# Exploring a nanobody interface with a Thermus SWIM zinc finger protein

The target is a SWIM zinc finger family protein from Thermus, or possibly one domain of it. Its binding site combines leucine-rich strands with loops bearing glycine and charged residues.

Target sequence: MKTKTLPKRLEAVEAFLSRLEKAKALLREGRVEPLGGSLYLVQGSRPYLVDLEEASCTCPDWGRGHACKHLMAAYLHEKEKKPKEKRVEVRV

Starting nanobody: DVQLQESGGGLVQAGGSLRLSCAASGSSSRFNIDGWWRQAPGKEREFVARINRNHGTYLADSVKGRFTISIDSAENTLALQMNRLKPEDTAVYYCFAHDGYAYWGQGTQVTVSS

Modelled complex:
């Protein structure tokens, strides 16, 4: 029989897309504040601190083996920066 | 609640040095990240230096080799040693800390004359 492991690849895709949509919502709602130095404050229930140099976030979801929506939101914001600043290479 | 107080700003000639300090008061037990930002008139606030208590220090390219950031754990103060100062370093310097909430100091003026 199947448990929740089938179709597990599709469950992972749905989870990723859900986090991505939530990250985009954070951007649209103006909840992502760049601080400079690859740091961002991302307003969830608290002003979570995202560090793109370390690929880390202070939220409770960080460390669960995937990028949290706050990390994704900060990363997306960084990619939308004006071209004359050097871009951080990103492989998410 | 936490309050941050900067000190050590002032007027100095180009080539000189200043040491900024930031003291925290209140009930916070631990910061994740501490750092310094600055804002010159008519410009956006920009990153200067930060220390991640678990991983080390980061400095903006414009200050590498001239500025040093450190923590005096005995007094729980964040310091920024600024050497070989240039007129371009003129700005209000803000202390920043995060412990689950974000805190900014009131700022201290640094003016570097040529």
């Amino acid at each position: 029989m199947k448990t929740k492991t089938l179709p597990k690849r599709l469950e992972a895709v749905e989870a990723f897309l859900s986090r991505l949509e939530k990250a985009k919502a954070l951007l649209r709602e103006g909840r992502v504040e760049p601080l400079g130095g690859s740091l961002y404050l991302v307003q969830g229930s608290r002003p979570y601190l995202v560090d793109l140099e370390e690929a880390s976030c202070t939220c409770p979801d960080w460390g669960r083996g995937h990028a949290c929506k706050h990390l994704m939101a900060a990363y997306l914001h960084e990619k939308e920066k004006k071209p004359k600043e050097k871009r951080v290479e990103v492989r998410v | 609640d936490v309050q941050l107080q900067e000190s050590g700003g002032g007027l100095v000639q180009a080539g000189g040095s200043l040491r900024l300090s930031c003291a925290a008061s209140g009930s916070s037990s631990r910061f994740n990240i501490d750092g310094w930002w600055r804002q010159a008139p008519g410009k956006e606030r920009e990153f200067v230096a930060r220390i991640n208590r678990n991983h080390g220090t980061y400095l903006a390219d414009s200050v590498k080799g001239r500025f040093t950031i450190s923590i005096d754990s005995a007094e729980n103060t964040l310091a920024l040693q600024m050497n070989r100062l240039k007129p371009e370093d003129t700005a209000v310097y803000y202390c920043f800390a995060h412990d689950g909430y974000a805190y900014w100091g009131q700022g201290t003026q640094v003016t570097v004359s040529s």

Numbering is sequential along each chain, without an antibody scheme. Replacements are all in the binder, whose variable loops are CDR1, CDR2 and CDR3. Every structure, and every verdict on whether binding improves, declines or holds, is computed rather than measured.

## H55G/G100Y

H55G/G100Y is predicted to bind far worse than the starting design. Originally, His55 in CDR2 rests against target Glu54, while Gly100 in CDR3 grazes target Arg46 and Pro47. The variant cannot be placed reliably, so its contacts are unknown. Losing the histidine or crowding CDR3 with tyrosine could be responsible.

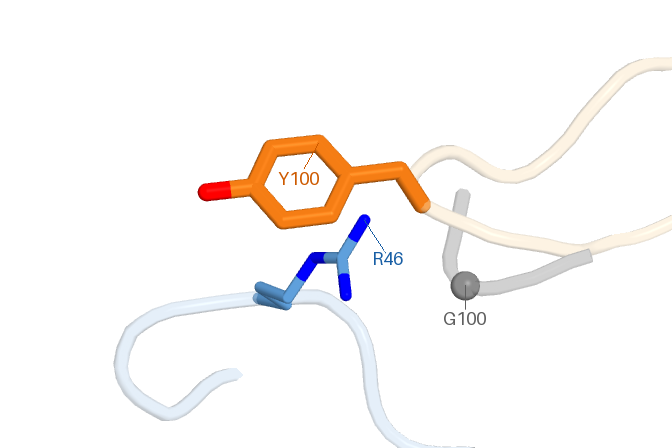
G100Y overlaid on the earlier pose near target Arg46, with the old residue gray, the new orange and the target blue. The close-ups each come from a single predicted structure, whose polar contacts are dashed; the discussion ignores those that don't recur across predictions.

## N32S/I33L

The CDR1 pair N32S/I33L gives a predicted loss against the start. Asn32 only brushes target Thr58, but Ile33 leans on target Leu49. Leucine branches differently from isoleucine and may fit less well, although the variant has no dependable bound model to confirm this.

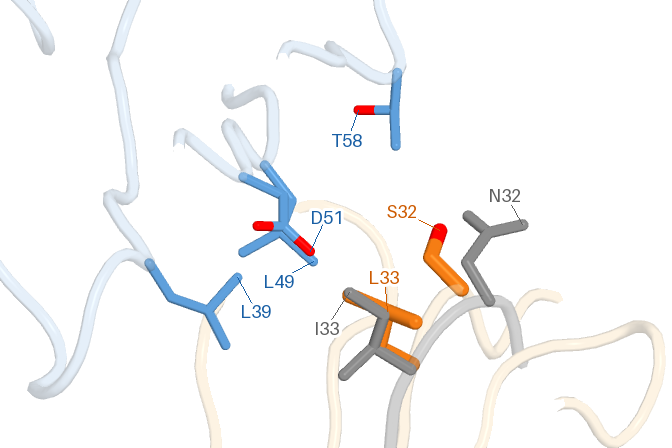
I33L and N32S with target Leu39, Leu49, Asp51 and Thr58.

## R50P/Y58R/G100H

A large predicted loss follows R50P/Y58R/G100H. In the starting CDR2, Arg50 forms a salt bridge with target Asp51, hydrogen-bonds to the backbone of target Gly37 and lies against target Leu39. Tyr58 rests on target Glu53 and hydrogen-bonds to target Glu54. The variant's placement is uncertain, but proline offers neither arginine's reach nor its charge.

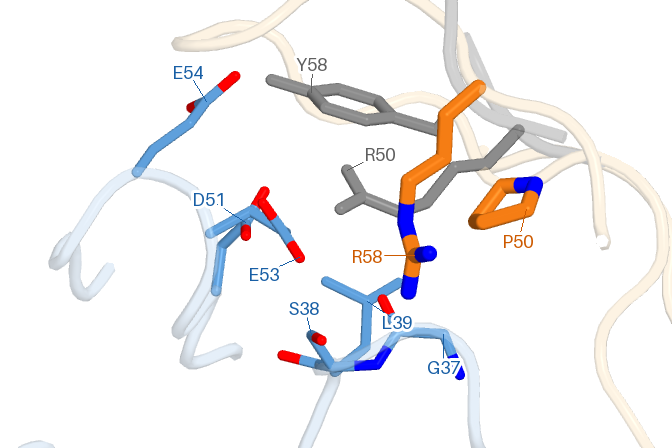
Y58R and R50P on the earlier pose, with target Gly37, Ser38, Leu39, Asp51, Glu53 and Glu54.

## R50Y/Y58S/Y101I

R50Y/Y58S/Y101I is predicted to bind far worse than the start, with no convincing bound arrangement. Tyrosine cannot form Arg50's salt bridge, and serine is probably too short to stand in for Tyr58. Tyr101 in CDR3 only skims target Arg46 and Pro47, making the CDR2 replacements likelier causes.

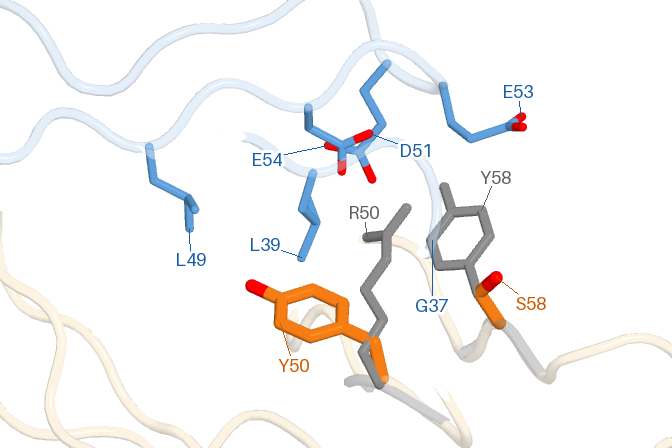
R50Y and Y58S on the earlier pose, near target Leu39, Asp51, Glu53 and Glu54.

## I33V/F96H

With I33V/F96H, the predicted loss is large. Phe96 in CDR3 normally covers target Leu35, as Ile33 does target Leu49. No reliable pose emerges, but a smaller valine and a more polar histidine would plausibly cover these hydrophobic residues less well.

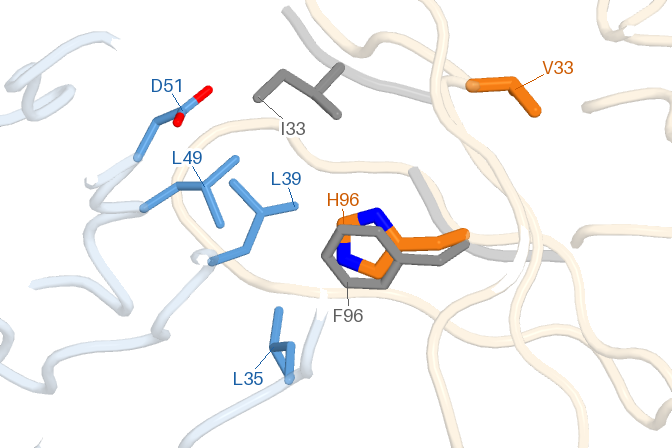
F96H and I33V on the earlier pose, with target Leu35, Leu39, Leu49 and Asp51.

## N52H/Y101F

N52H/Y101F is predicted to bind worse than the start. Asn52 in CDR2 hydrogen-bonds to target Glu54, and a bulkier histidine may miss that geometry. Tyr101 loses only its hydroxyl, though the two effects cannot be separated and the new contacts are unresolved.

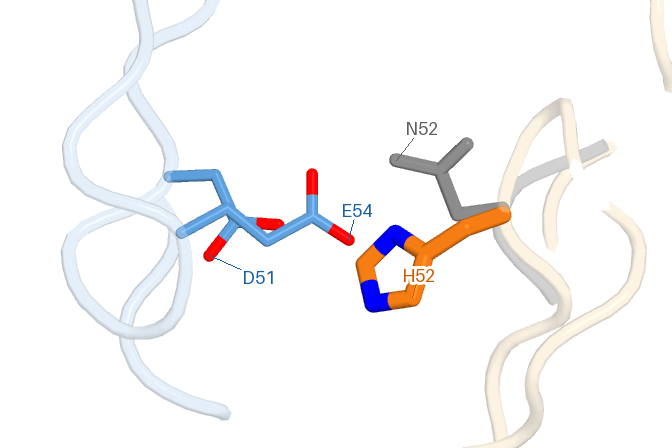
N52H on the earlier pose, with target Asp51 and Glu54.

## F96R/G100N

F96R/G100N brings a large predicted loss. Arginine introduces charge where Phe96 meets target Leu35, probably a poor match for a hydrophobic surface. Asparagine could also restrict a backbone shape that Gly100 allows. Both remain inferences, since the variant finds no clear position on the target.

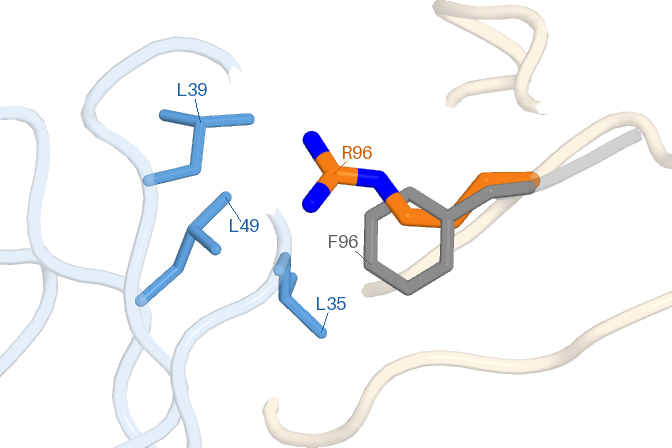
F96R on the earlier pose, with target Leu35, Leu39 and Leu49.

## N32K/N52K

N32K/N52K is predicted to bind worse than the start. Lysine might seem a natural partner for target Glu54, but no trustworthy complex results. Its long side chain may overshoot the spot where Asn52 donates a hydrogen bond, and Lys32 may contribute too.

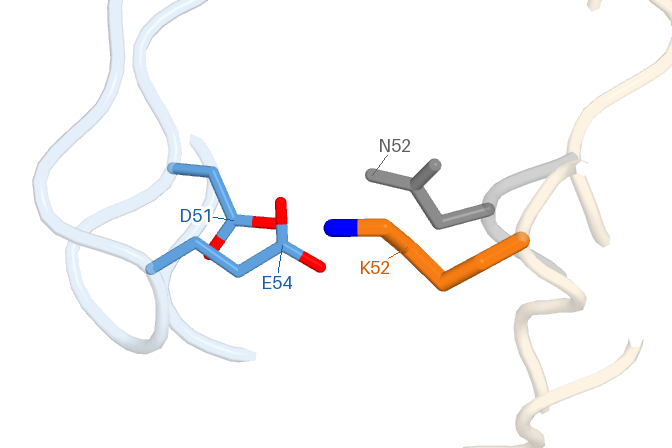
N52K on the earlier pose, with target Asp51 and Glu54.

## R50I/Y58A/Y101A

R50I/Y58A/Y101A produces a large predicted loss, leaving the start as the best design so far. Its docking is uncertain, but neither isoleucine nor alanine can supply the polar bonds that Arg50 and Tyr58 make to target Asp51 and Glu54.

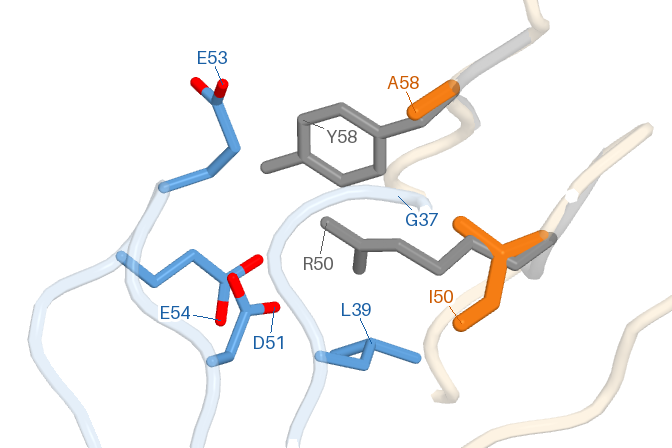
R50I and Y58A on the earlier pose, with target Gly37, Leu39, Asp51, Glu53 and Glu54.

## N54R/H98F

N54R/H98F is predicted to bind better and becomes the best design so far. In CDR2, Asn54 has no lasting contact, whereas Arg54 forms a salt bridge with target Glu54.

In CDR3, His98 hydrogen-bonds to the backbone of target Pro47 and touches target Leu49 and Thr58. Phe98 gives up that bond but nestles among target Leu41, Pro47, Tyr48, Leu49 and Thr58. Charge pairing and broader hydrophobic contact may both help; their shares are unknown.

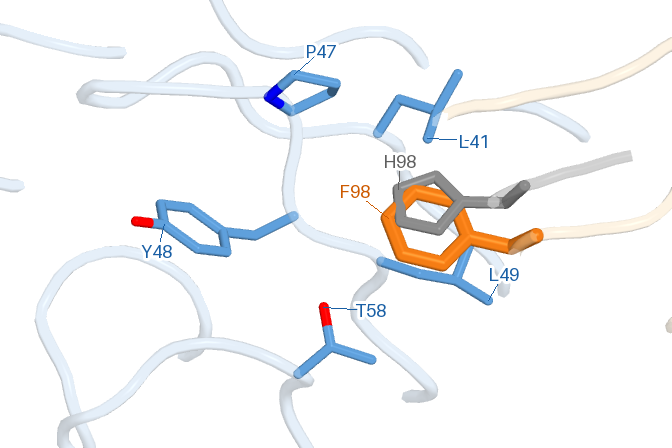
H98F with target Leu41, Pro47, Tyr48, Leu49 and Thr58.

## R50L/R54N

Applied to that design, R50L/R54N is predicted to bind far worse. It removes the salt bridges to target Asp51 and Glu54 and leaves no credible pose. The starting design is modelled bound with Asn54, so suspicion falls mainly on losing Arg50. Both arginines stay.

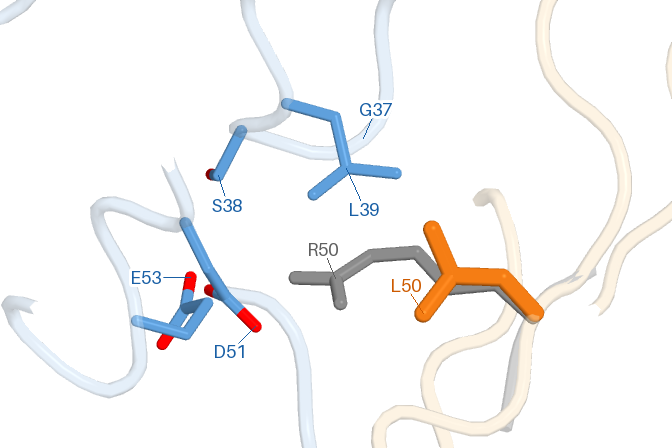
R50L on the earlier pose, with target Gly37, Ser38, Leu39, Asp51 and Glu53.

## T57M/F98W/Y101Q

T57M/F98W/Y101Q leaves predicted binding about level and is not carried forward. The binder shifts, yet Trp98 touches the same target residues as Phe98, suggesting room for a larger ring without evident benefit. Gln101 loses the contact Tyr101 now makes with target Pro47. Position 57 in CDR2 has no steady partner either way.

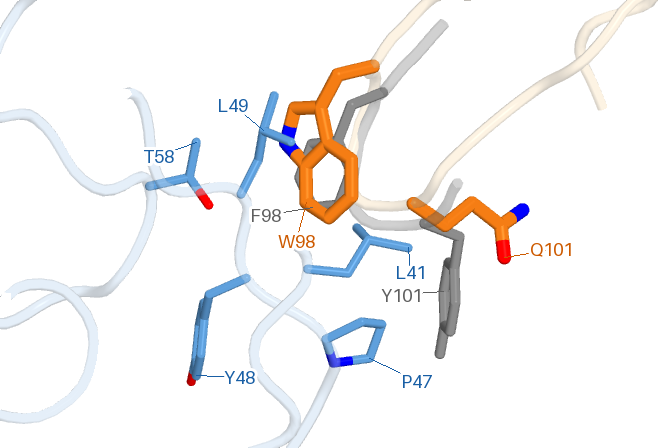
F98W and Y101Q with target Leu41, Pro47, Tyr48, Leu49 and Thr58.

## G56R/Y101N/A102P

G56R/Y101N/A102P yields a predicted gain, and all three join the best design so far. In CDR3, Pro102 keeps alanine's contact with target Leu41 and adds target Pro47, while Asn101 merely brushes target Arg46 and Pro47. Arg56 in CDR2 just reaches target Glu54. Proline may fill space and stiffen the loop, and arginine may complement the nearby negative charge, but neither is tested alone.

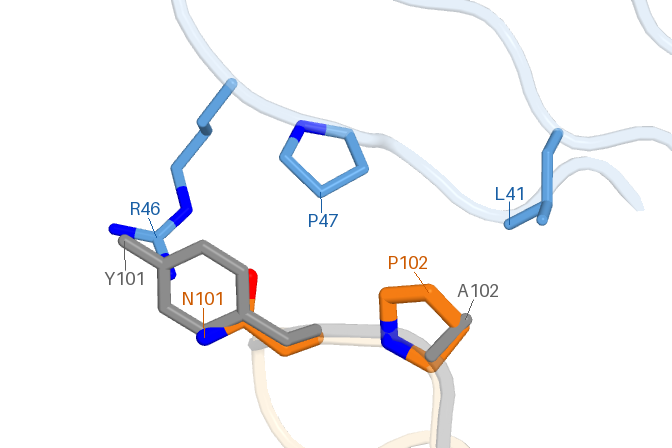
A102P and Y101N with target Leu41, Arg46 and Pro47.

## R50S/Y58L/F98L

For R50S/Y58L/F98L, the predicted loss against the updated design is large. No secure pose is found. Serine and leucine probably forfeit CDR2's bonds to target Asp51 and Glu54, while Leu98 offers less surface than a ring to the patch around target Leu49.

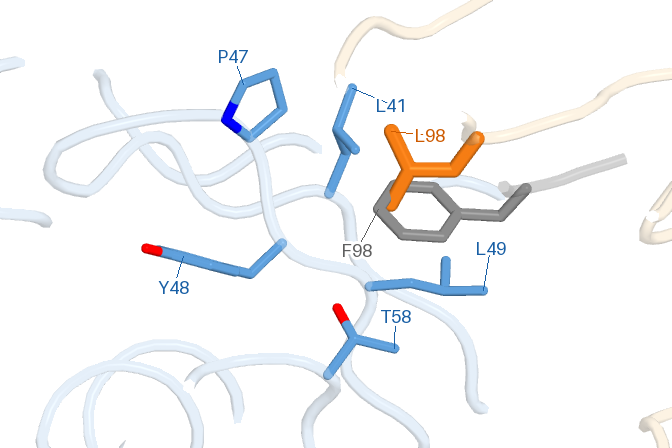
F98L with target Leu41, Pro47, Tyr48, Leu49 and Thr58.

## F31I/N32D

F31I/N32D leaves predicted binding essentially unchanged and is not kept. In this design, neither CDR1 position steadily touches the target before or after replacement, which probably explains the tolerance.

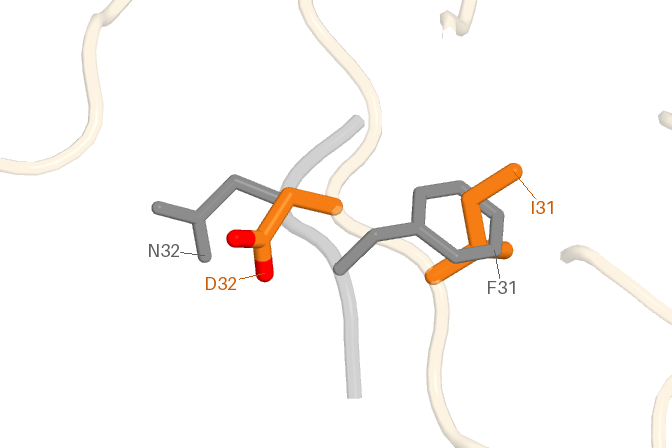
N32D and F31I, with no target residue close enough to draw.

## I33L/Y58R

I33L/Y58R is predicted to bind worse than the best design so far. Arg58 gains a salt bridge with target Glu53, but tyrosine's packing there and its hydrogen bond to target Glu54 disappear. Position 33 now lacks a steady contact with either side chain, so the exchange at 58 seems the likelier cause. A new salt bridge need not repay what it displaces.

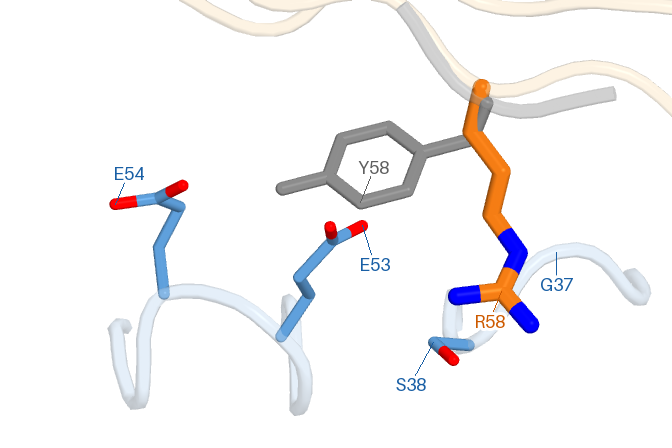
Y58R with target Gly37, Ser38, Glu53 and Glu54.

## The final design: N54R/G56R/H98F/Y101N/A102P

The best design overall is: DVQLQESGGGLVQAGGSLRLSCAASGSSSRFNIDGWWRQAPGKEREFVARINRRHRTYLADSVKGRFTISIDSAENTLALQMNRLKPEDTAVYYCFAFDGNPYWGQGTQVTVSS

It is predicted to bind far better than the start, with moderate confidence in the modelled interface.

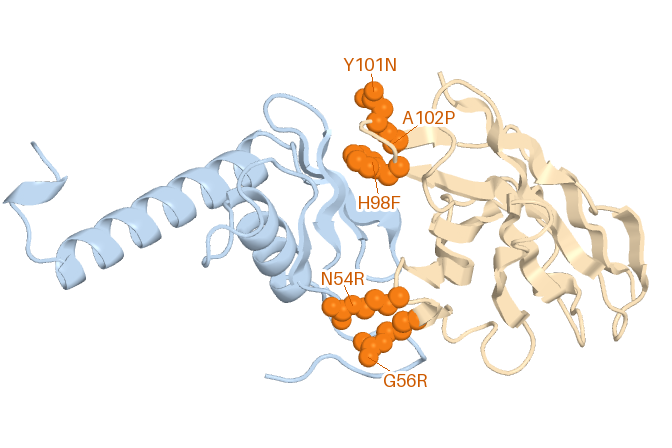
The final complex, with the target pale blue, the binder pale orange and side chains that differ from the start as orange spheres.

## What this target wants

At the target's acidic patch, the predictions favor positive charges and well-placed hydrogen-bond donors. Binder Arg50 pairs with target Asp51, while binder Asn52, Arg54 and Tyr58 converge on target Glu54.

Along the strands, they favor hydrophobic rings: binder Phe96 on target Leu35, phenylalanine or tryptophan at binder position 98, and binder Pro102 against target Leu41 and Pro47. The backbone of binder Gly100 hydrogen-bonds to target Arg46. The binder's framework also contributes, with Trp37 on target Leu35 and Leu39 and Phe47 on target Gly36 and Gly37, though neither is varied.

The predictions argue against replacing binder Arg50, Tyr58 or Gly100, enlarging Asn52, or making position 96 polar. Variants altering binder Ile33 also fare poorly, for less clear reasons. Because every variant combines replacements, these preferences are inferred from recurring patterns and contacts.